# Mutating a minibinder against an archaeal ArsR-type protein

The target is an HTH arsR-type domain-containing protein from Archaea.

Target sequence: MEEETIITHLLGNSPKVKVMDLLIIGRRLEYCISDLAEHAGVGRSTIYRMLDVMLKDKILVKKRKLGRIQLYQLNMENPRVKLLVKMFDELANINSEEEIKRQTMKVKVKR

Starting binder: MSKSKSSKKFKIAMLIDFKKDFKNILKFLKKEAEKNGLTPEEKKKIEKKARKDLMKSYGIPPKV

In silico complex, binder last:
């Protein structure tokens, strides 16, 4: 499972989880529908259906247009989104610290 | 087209948040290394693994 992220490891890799994982990791990016599908590894029809729900719940917001292409971004003003991002950041920190402790013990044993 | 451009933009954006997190991880490693008397070589080896692992968490491809 070398391709698992923190979120997909914890919650599984359903299409919705993959899309949310991408949006959290890429919180600074704006995406068109094609980018979301490609980078999340899900079908375009899945993205289109999820988009309505995410916009309604204000998880995702419409950003600028590039010609006829609408761009979307994770809504960092939404308190629920803020919590999800914080959870990701804290989980990443915990995993890193635990691995450092594990590797430190490995080095000490080999002495 | 979109793959190449998207990959560069994606990597640059992820590196911003990665660097903030990794700075804190380095502070933790410094404390752990002092506590356990790690040599500079031992600390560097652990740092290299920690960097690789955190890059995966941020979706940044590891170097071959």
């Amino acid at each position: 499972m070398e391709e698992e992220t923190i979120i997909t490891h914890l919650l599984g890799n359903s299409p919705k989880v993959k899309v949310m994982d991408l949006l959290i990791i890429g919180r600074r990016l704006e995406y068109c529908i094609s980018d979301l599908a490609e980078h999340a590894g899900v079908g375009r029809s899945t993205i289109y259906r999820m988009l309505d729900v995410m916009l309604k719940d204000k998880i995702l917001v419409k950003k600028r247009k590039l010609g006829r292409i609408q761009l979307y971004q994770l809504n960092m003003e939404n308190p629920r989104v803020k919590l999800l991002v914080k959870m990701f950041d804290e989980l990443a920190n915990i995993n890193s610290e635990e691995e450092i402790k594990r590797q430190t013990m490995k080095v000490k044993v080999k002495r | 087209m979109s793959k190449s451009k998207s990959s560069k933009k994606f990597k640059i954006a992820m590196l911003i948040d990665f660097k903030k997190d990794f700075k804190n991880i380095l502070k933790f490693l410094k404390k752990e290394a002092e506590k356990n008397g790690l040599t500079p070589e031992e600390k560097k080896k652990i740092e290299k693994k920690a960097r690789k692992d955190l890059m995966k968490s941020y979706g940044i491809p590891p170097k071959v």

Every structure and binding change here is a computational prediction, not an experimental observation.

## The binder's helices and loops

The first mutant puts lysine in place of binder Glu32 and is predicted to bind far more weakly than the starting design, our template. Glu32 rests against target Ile100 and Thr104, whereas the mutant has no reliable placement on the target. A positive charge may be unwelcome so near target Lys101.

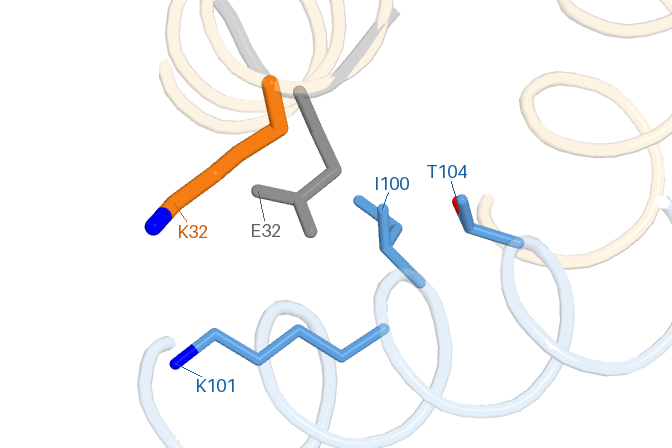
Lysine in place of Glu32, overlaid on the template pose near target Ile100, Lys101 and Thr104, with the old side chain gray, the new orange and target residues blue. Dashes in these pictures mark polar contacts in a single prediction; only those that persist from model to model count as bonds in the text.

With isoleucine in place of Leu54 and phenylalanine in place of Ser57, the model suggests much lower affinity. Leu54 grazes target Ala92 and Ser96, and Ser57 meets target Ile6. The mutant docks uncertainly, perhaps crowded by the ring or strained by isoleucine's branching in a helix.

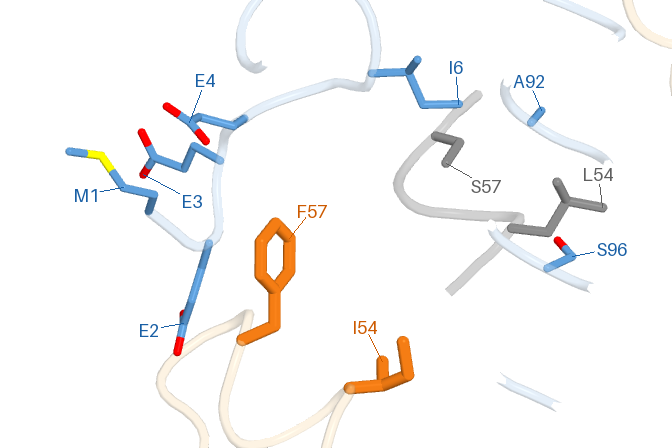
The mutations at 54 and 57 on the template pose, near target Glu3, Ile6, Ala92 and Ser96.

Serine in place of Leu38 is expected to make a far weaker binder. This loop leucine lies against target Thr104, and without it no convincing complex forms. Serine is probably too small and polar to supply that packing.

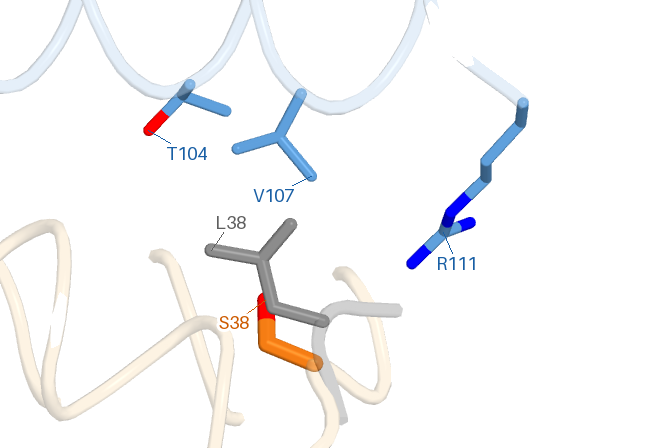
Serine in place of Leu38 on the template pose, near target Thr104, Val107 and Arg111.

Leucine in place of Ser2 gives about the same predicted binding. Neither residue touches the target consistently, so the added hydrophobic surface finds no partner. Binder Asp17 loses its packing against target Arg27, at no evident cost. The template stays.

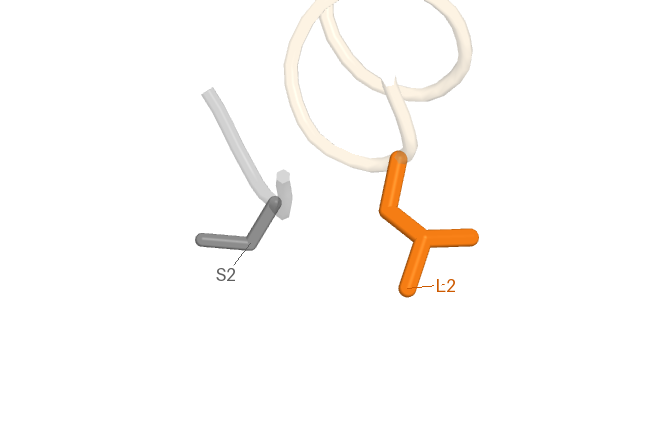
Leucine in place of Ser2, with the old binder overlaid on the new pose.

With isoleucine in place of Met14 and alanine in place of Lys49, the model suggests higher affinity. Position 14 keeps target Ile25 but leaves Gly26. Position 49 keeps target Gln103 but gives up its packing and salt bridge with Glu99. Binder Asp53 now packs against that glutamate and hydrogen-bonds to target Ser96, so smaller neighbors may let the second helix settle better. Neither mutation can claim the gain alone, and both enter the template.

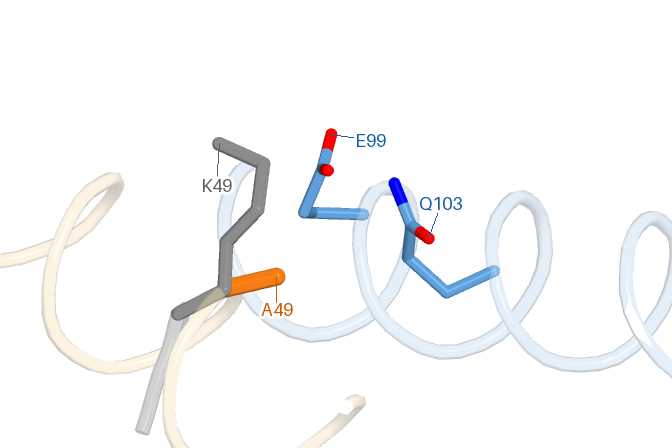
Alanine in place of Lys49, beside target Glu99 and Gln103.

## Hydrophobic patches and the target's arginines

Aspartate in place of both Phe10 and Glu42, valine in place of Ile14 and tyrosine in place of Pro62 are together expected to weaken binding greatly. In the template, Phe10 touches target Leu29, Tyr31 and His39, Ile14 meets target Ile25, and Glu42 packs on target Val107 while pairing with Arg111. Pro62 only brushes target Glu3. The mutant has no dependable pose. Putting a charge against a hydrophobic patch is one plausible cause.

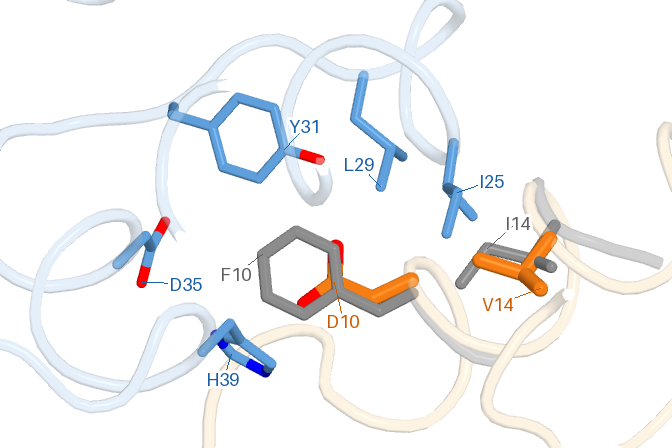
Aspartate at 10 and valine at 14 on the template pose, near target Ile25, Leu29, Tyr31 and His39.

A mutant with glutamine in place of both Asp17 and Leu38, tyrosine in place of Gly37 and tryptophan in place of Lys56 is predicted to bind far more weakly. Neutral glutamine cannot reproduce Asp17's salt bridges to target Arg27 and Arg28. The loop also changes where Gly37's backbone bonds to target Arg111 and Leu38 meets Thr104, while Lys56 only skims the target's N-terminus. With docking unresolved, the blame cannot be divided.

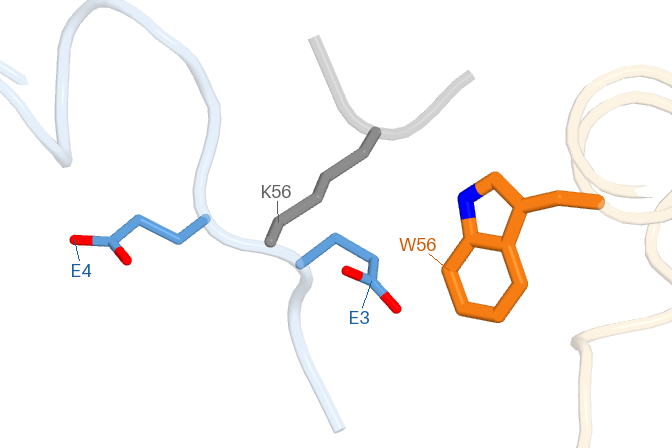
Tryptophan in place of Lys56 on the template pose, near target Glu3 and Glu4.

The model suggests that glycine in place of Ser6, with arginine in place of Glu42, leaves affinity much lower. Ser6 scarcely reaches target Asp35 and His39, but Glu42 forms a salt bridge with target Arg111. Turning that attraction into repulsion could explain why no clear pose emerges, although glycine may contribute.

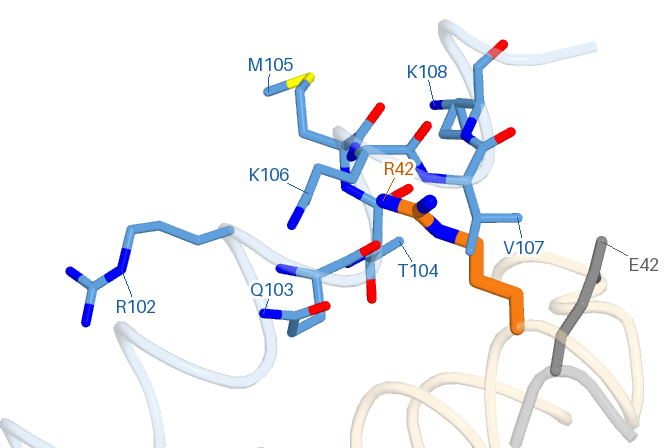
Arginine in place of Glu42 on the template pose, near target Gln103, Thr104 and Val107.

Glycine in place of Ala13, tyrosine in place of Phe28, arginine in place of Leu38 and alanine in place of Ser57 yield a far weaker predicted binder. The original residues contact target Leu29, the Glu97/Ile100/Lys101 patch, Thr104 and Ile6, respectively. The mutant's placement is uncertain. Glycine can loosen a helix, and Leu38 is again replaced, so tyrosine need not be responsible.

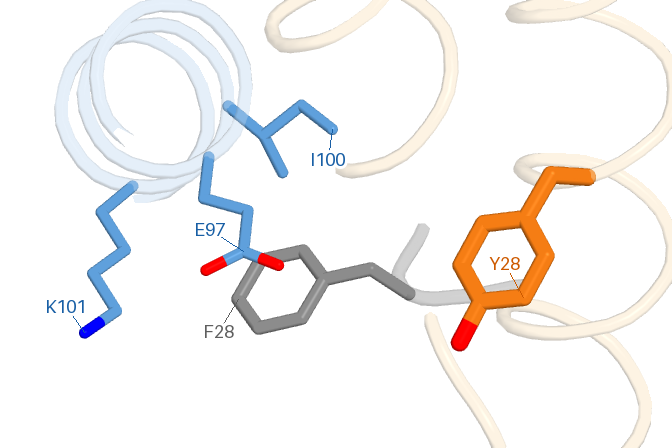
Tyrosine in place of Phe28 on the template pose, near target Glu97, Ile100 and Lys101.

Alanine in place of Lys3, valine in place of Asp17, methionine in place of Asn36 and lysine in place of Glu42 give far weaker computed binding. Lys3 hardly touches target Glu38, but the other mutations remove groups that pair with target Arg27, Arg28, Lys108 and Arg111. No trustworthy pose remains, consistent with these basic residues needing acidic or polar partners.

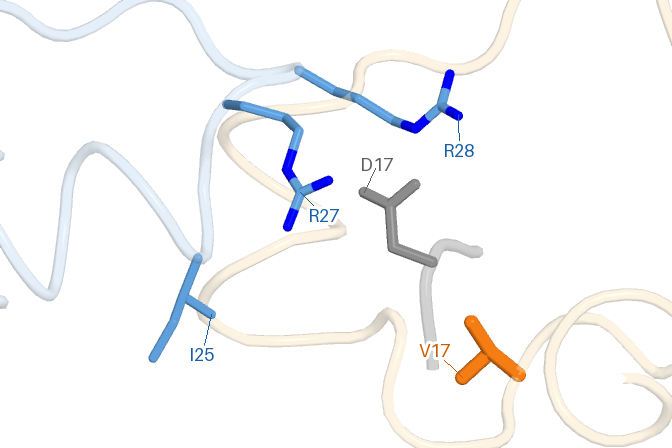
Valine in place of Asp17 on the template pose, near target Ile25, Arg27 and Arg28.

## The target's long helix and the binder's periphery

With isoleucine in place of both Phe28 and Ala49, aspartate in place of Glu42 and tyrosine in place of Asp53, the model suggests much lower affinity. Ile28 keeps target Glu97 and Ile100 but loses Lys101, and the shorter Asp42 keeps target Val107 but misses Arg111. Tyr53 still touches target Glu99 but lacks the hydrogen bonds to Ser96. New packing, of Ile49 on target Glu99 and binder Glu32 on target Lys101, apparently cannot compensate.

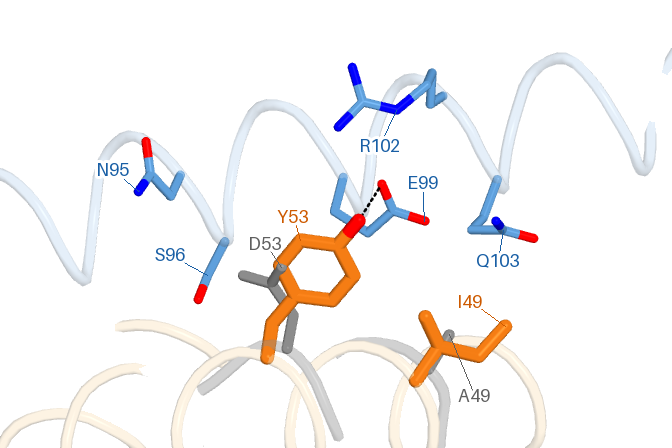
Tyrosine at 53 and isoleucine at 49, near target Ser96, Glu99 and Gln103.

Leucine in place of Ile60 is expected to make a roughly equal binder. Neither isomer has a lasting target contact. Binder Glu32 regains packing against target Thr104, but the template is retained.

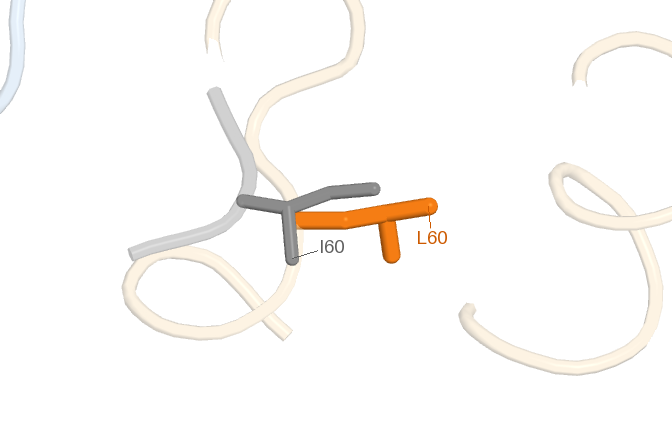
Leucine in place of Ile60, with no target residue close enough to draw.

Valine in place of binder Ile25 also gives about the same predicted binding. One carbon shorter, it keeps target Ser96 and loses Asn93, suggesting that the latter contact matters little. Isoleucine stays.

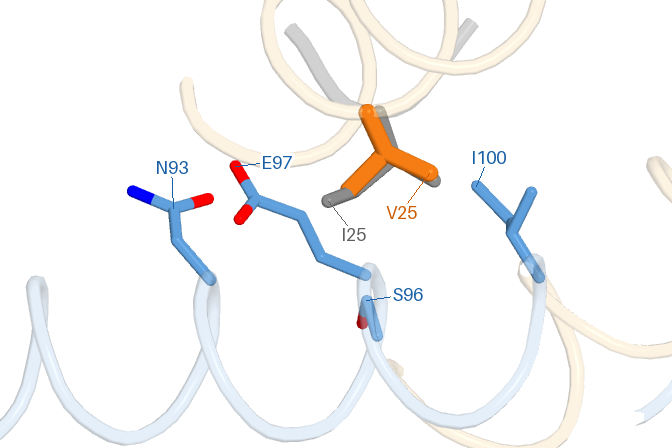
Valine in place of binder Ile25, near target Asn93, Ser96, Glu97 and Ile100.

The model suggests that leucine in place of both Ala13 and Ile16, lysine in place of Leu38 and alanine in place of Gly59 leave affinity far lower. Ala13 and Ile16 contact target Leu29 and Arg28, and Gly59 grazes target Glu3 and Thr5. The mutant cannot be placed reliably. Lysine against target Thr104 is a natural suspect, since serine alone at 38 has a similar effect.

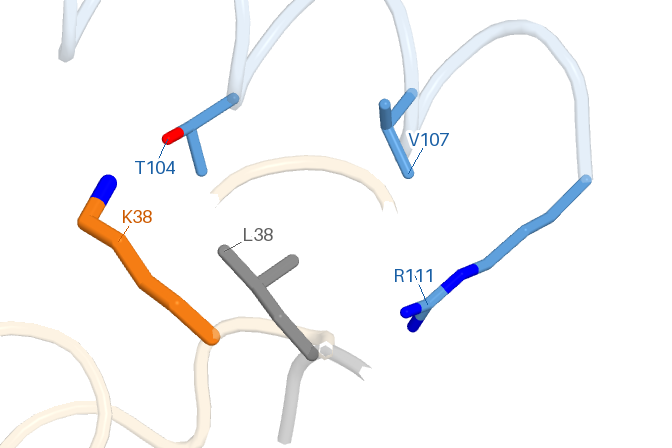
Lysine in place of Leu38 on the template pose, near target Thr104, Val107 and Arg111.

Glutamate in place of Asp53 is expected to make a stronger binder. The longer side chain trades its hydrogen bonds to target Ser96 for packing across Asn95, Ser96 and Glu99, though it remains near Glu99's like charge. The backbone at binder Ala50 and Leu54 now bonds to target Ser96, and binder Asp21 bonds to target Asn93. This seemingly better fit becomes the template.

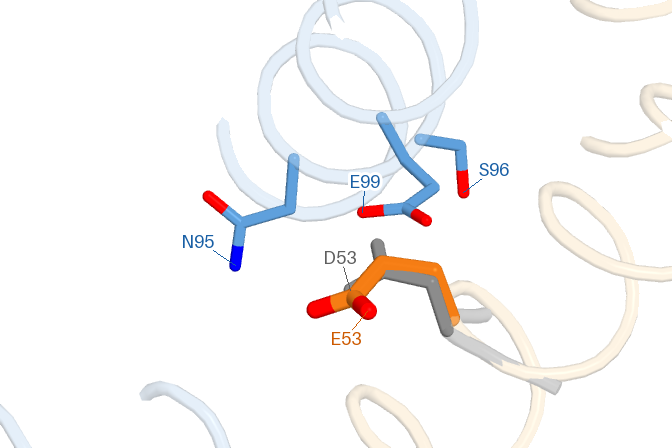
Glutamate in place of Asp53, beside target Asn95, Ser96 and Glu99.

Valine in place of Glu32 gives far weaker predicted binding. Glutamate's packing on target Ile100 and Thr104 gives way to an uncertain pose. Since neutral valine fares like lysine, repulsion cannot be the whole explanation. The negative charge itself may matter, although Glu32 shows no salt bridge.

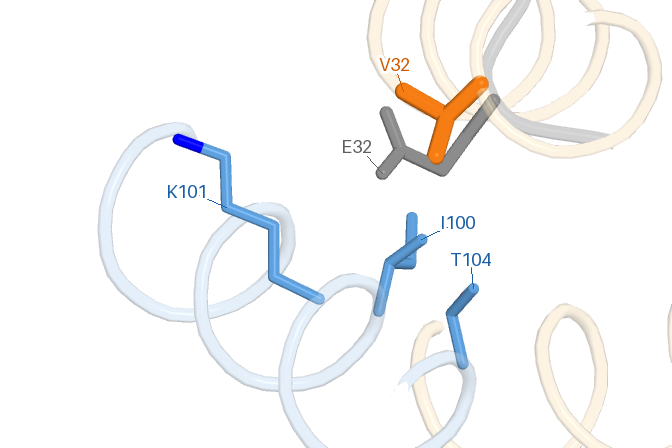
Valine in place of Glu32 on the template pose, near target Ile100, Lys101 and Thr104.

With tyrosine in place of Glu53, the model suggests much lower affinity. The ring touches target Asn95 and Glu99 but not Ser96. The backbone bonds from binder Ala50 and Leu54 to that serine vanish, as does binder Ile25's contact with target Asn93. Tyrosine's bulk probably holds the helices apart.

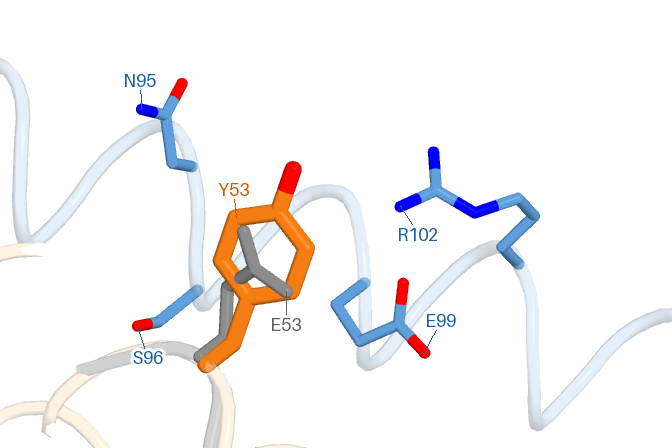
Tyrosine in place of Glu53, near target Asn95, Ser96, Glu99 and Arg102.

## The binder's N-terminal region

Isoleucine in place of Lys3, arginine in place of Lys5, phenylalanine in place of Ala13 and valine in place of Glu53 make a stronger predicted binder. Lys3 and Lys5 offer almost no contact. Ile3, however, packs on target Tyr31 and Asp35, with a backbone bond to the latter, while Arg5 touches target His39 and forms salt bridges with target Glu2 and Asp21.

Phe13 adds target Arg28 to alanine's Leu29 contact, and Val53 preserves glutamate's packing without a charge beside target Glu99. Binder Pro61 gains target Glu3, while binder Asp21 and Ile25 lose target Asn93. All four mutations join the template, their individual contributions unresolved.

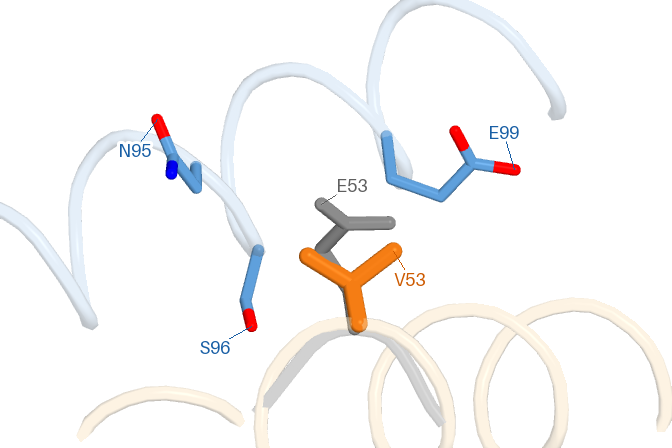
Valine in place of Glu53, beside target Asn95, Ser96 and Glu99.

Arginine in place of Phe13 is predicted to bind more weakly. It still touches target Arg28 and Leu29, but binder Ile3 loses its hold on target Tyr31 and Asp35. A neutral ring probably suits this partly hydrophobic, partly positive surface better, and may help position the N-terminus. Phenylalanine stays.

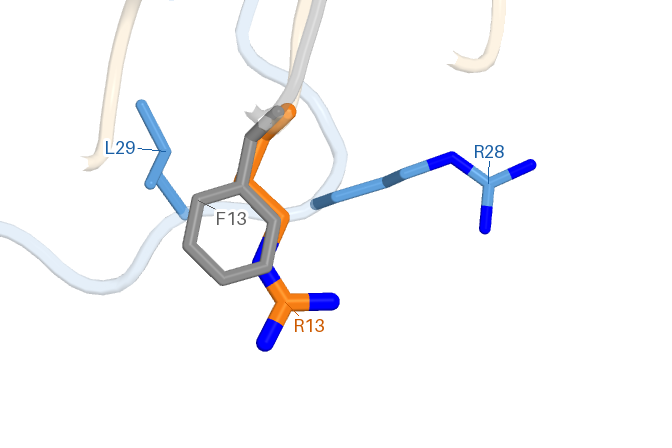
Arginine in place of Phe13, beside target Arg28 and Leu29.

## What the target wants

The best design carries Ile3, Arg5, Phe13, Ile14, Ala49 and Val53. It has a confidently modelled interface and is predicted to bind far better than the starting binder.

Final binder: MSISRSSKKFKIFILIDFKKDFKNILKFLKKEAEKNGLTPEEKKKIEKAARKVLMKSYGIPPKV

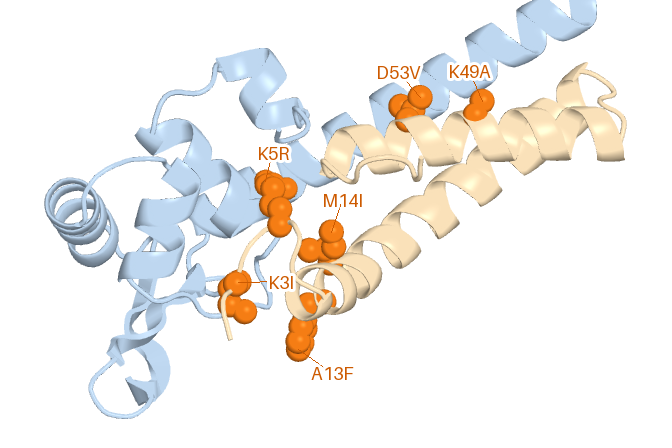
The final complex, with the target pale blue, the binder pale orange and side chains that differ from the start as orange spheres.

The predictions favor hydrophobic binder residues along two regions. Phe10, Phe13 and Ile14 cover the target from Leu22 to Leu29, while Phe28, Leu29, Leu38 and Ile46 line the target helix around Ile100 and Thr104. Single mutations support keeping Phe13, Leu38 and the acidic Glu32.

They also favor Asp17 opposite target Arg27 and Arg28, Asn36 opposite Lys108 and Glu42 opposite Arg111, though this evidence comes from combined mutations. Binder position 53 suits a side chain, such as glutamate or valine, that packs against target Ser96 and allows backbone bonds to it. Ile3 and Arg5 extend the interface, whereas the changes tried at 2, 25 and 60 make little difference.

The predictions argue against tyrosine at binder position 53, arginine at 13, lysine or valine at 32 and polar residues at 38, and more tentatively against shortening or reversing the charge of Glu42.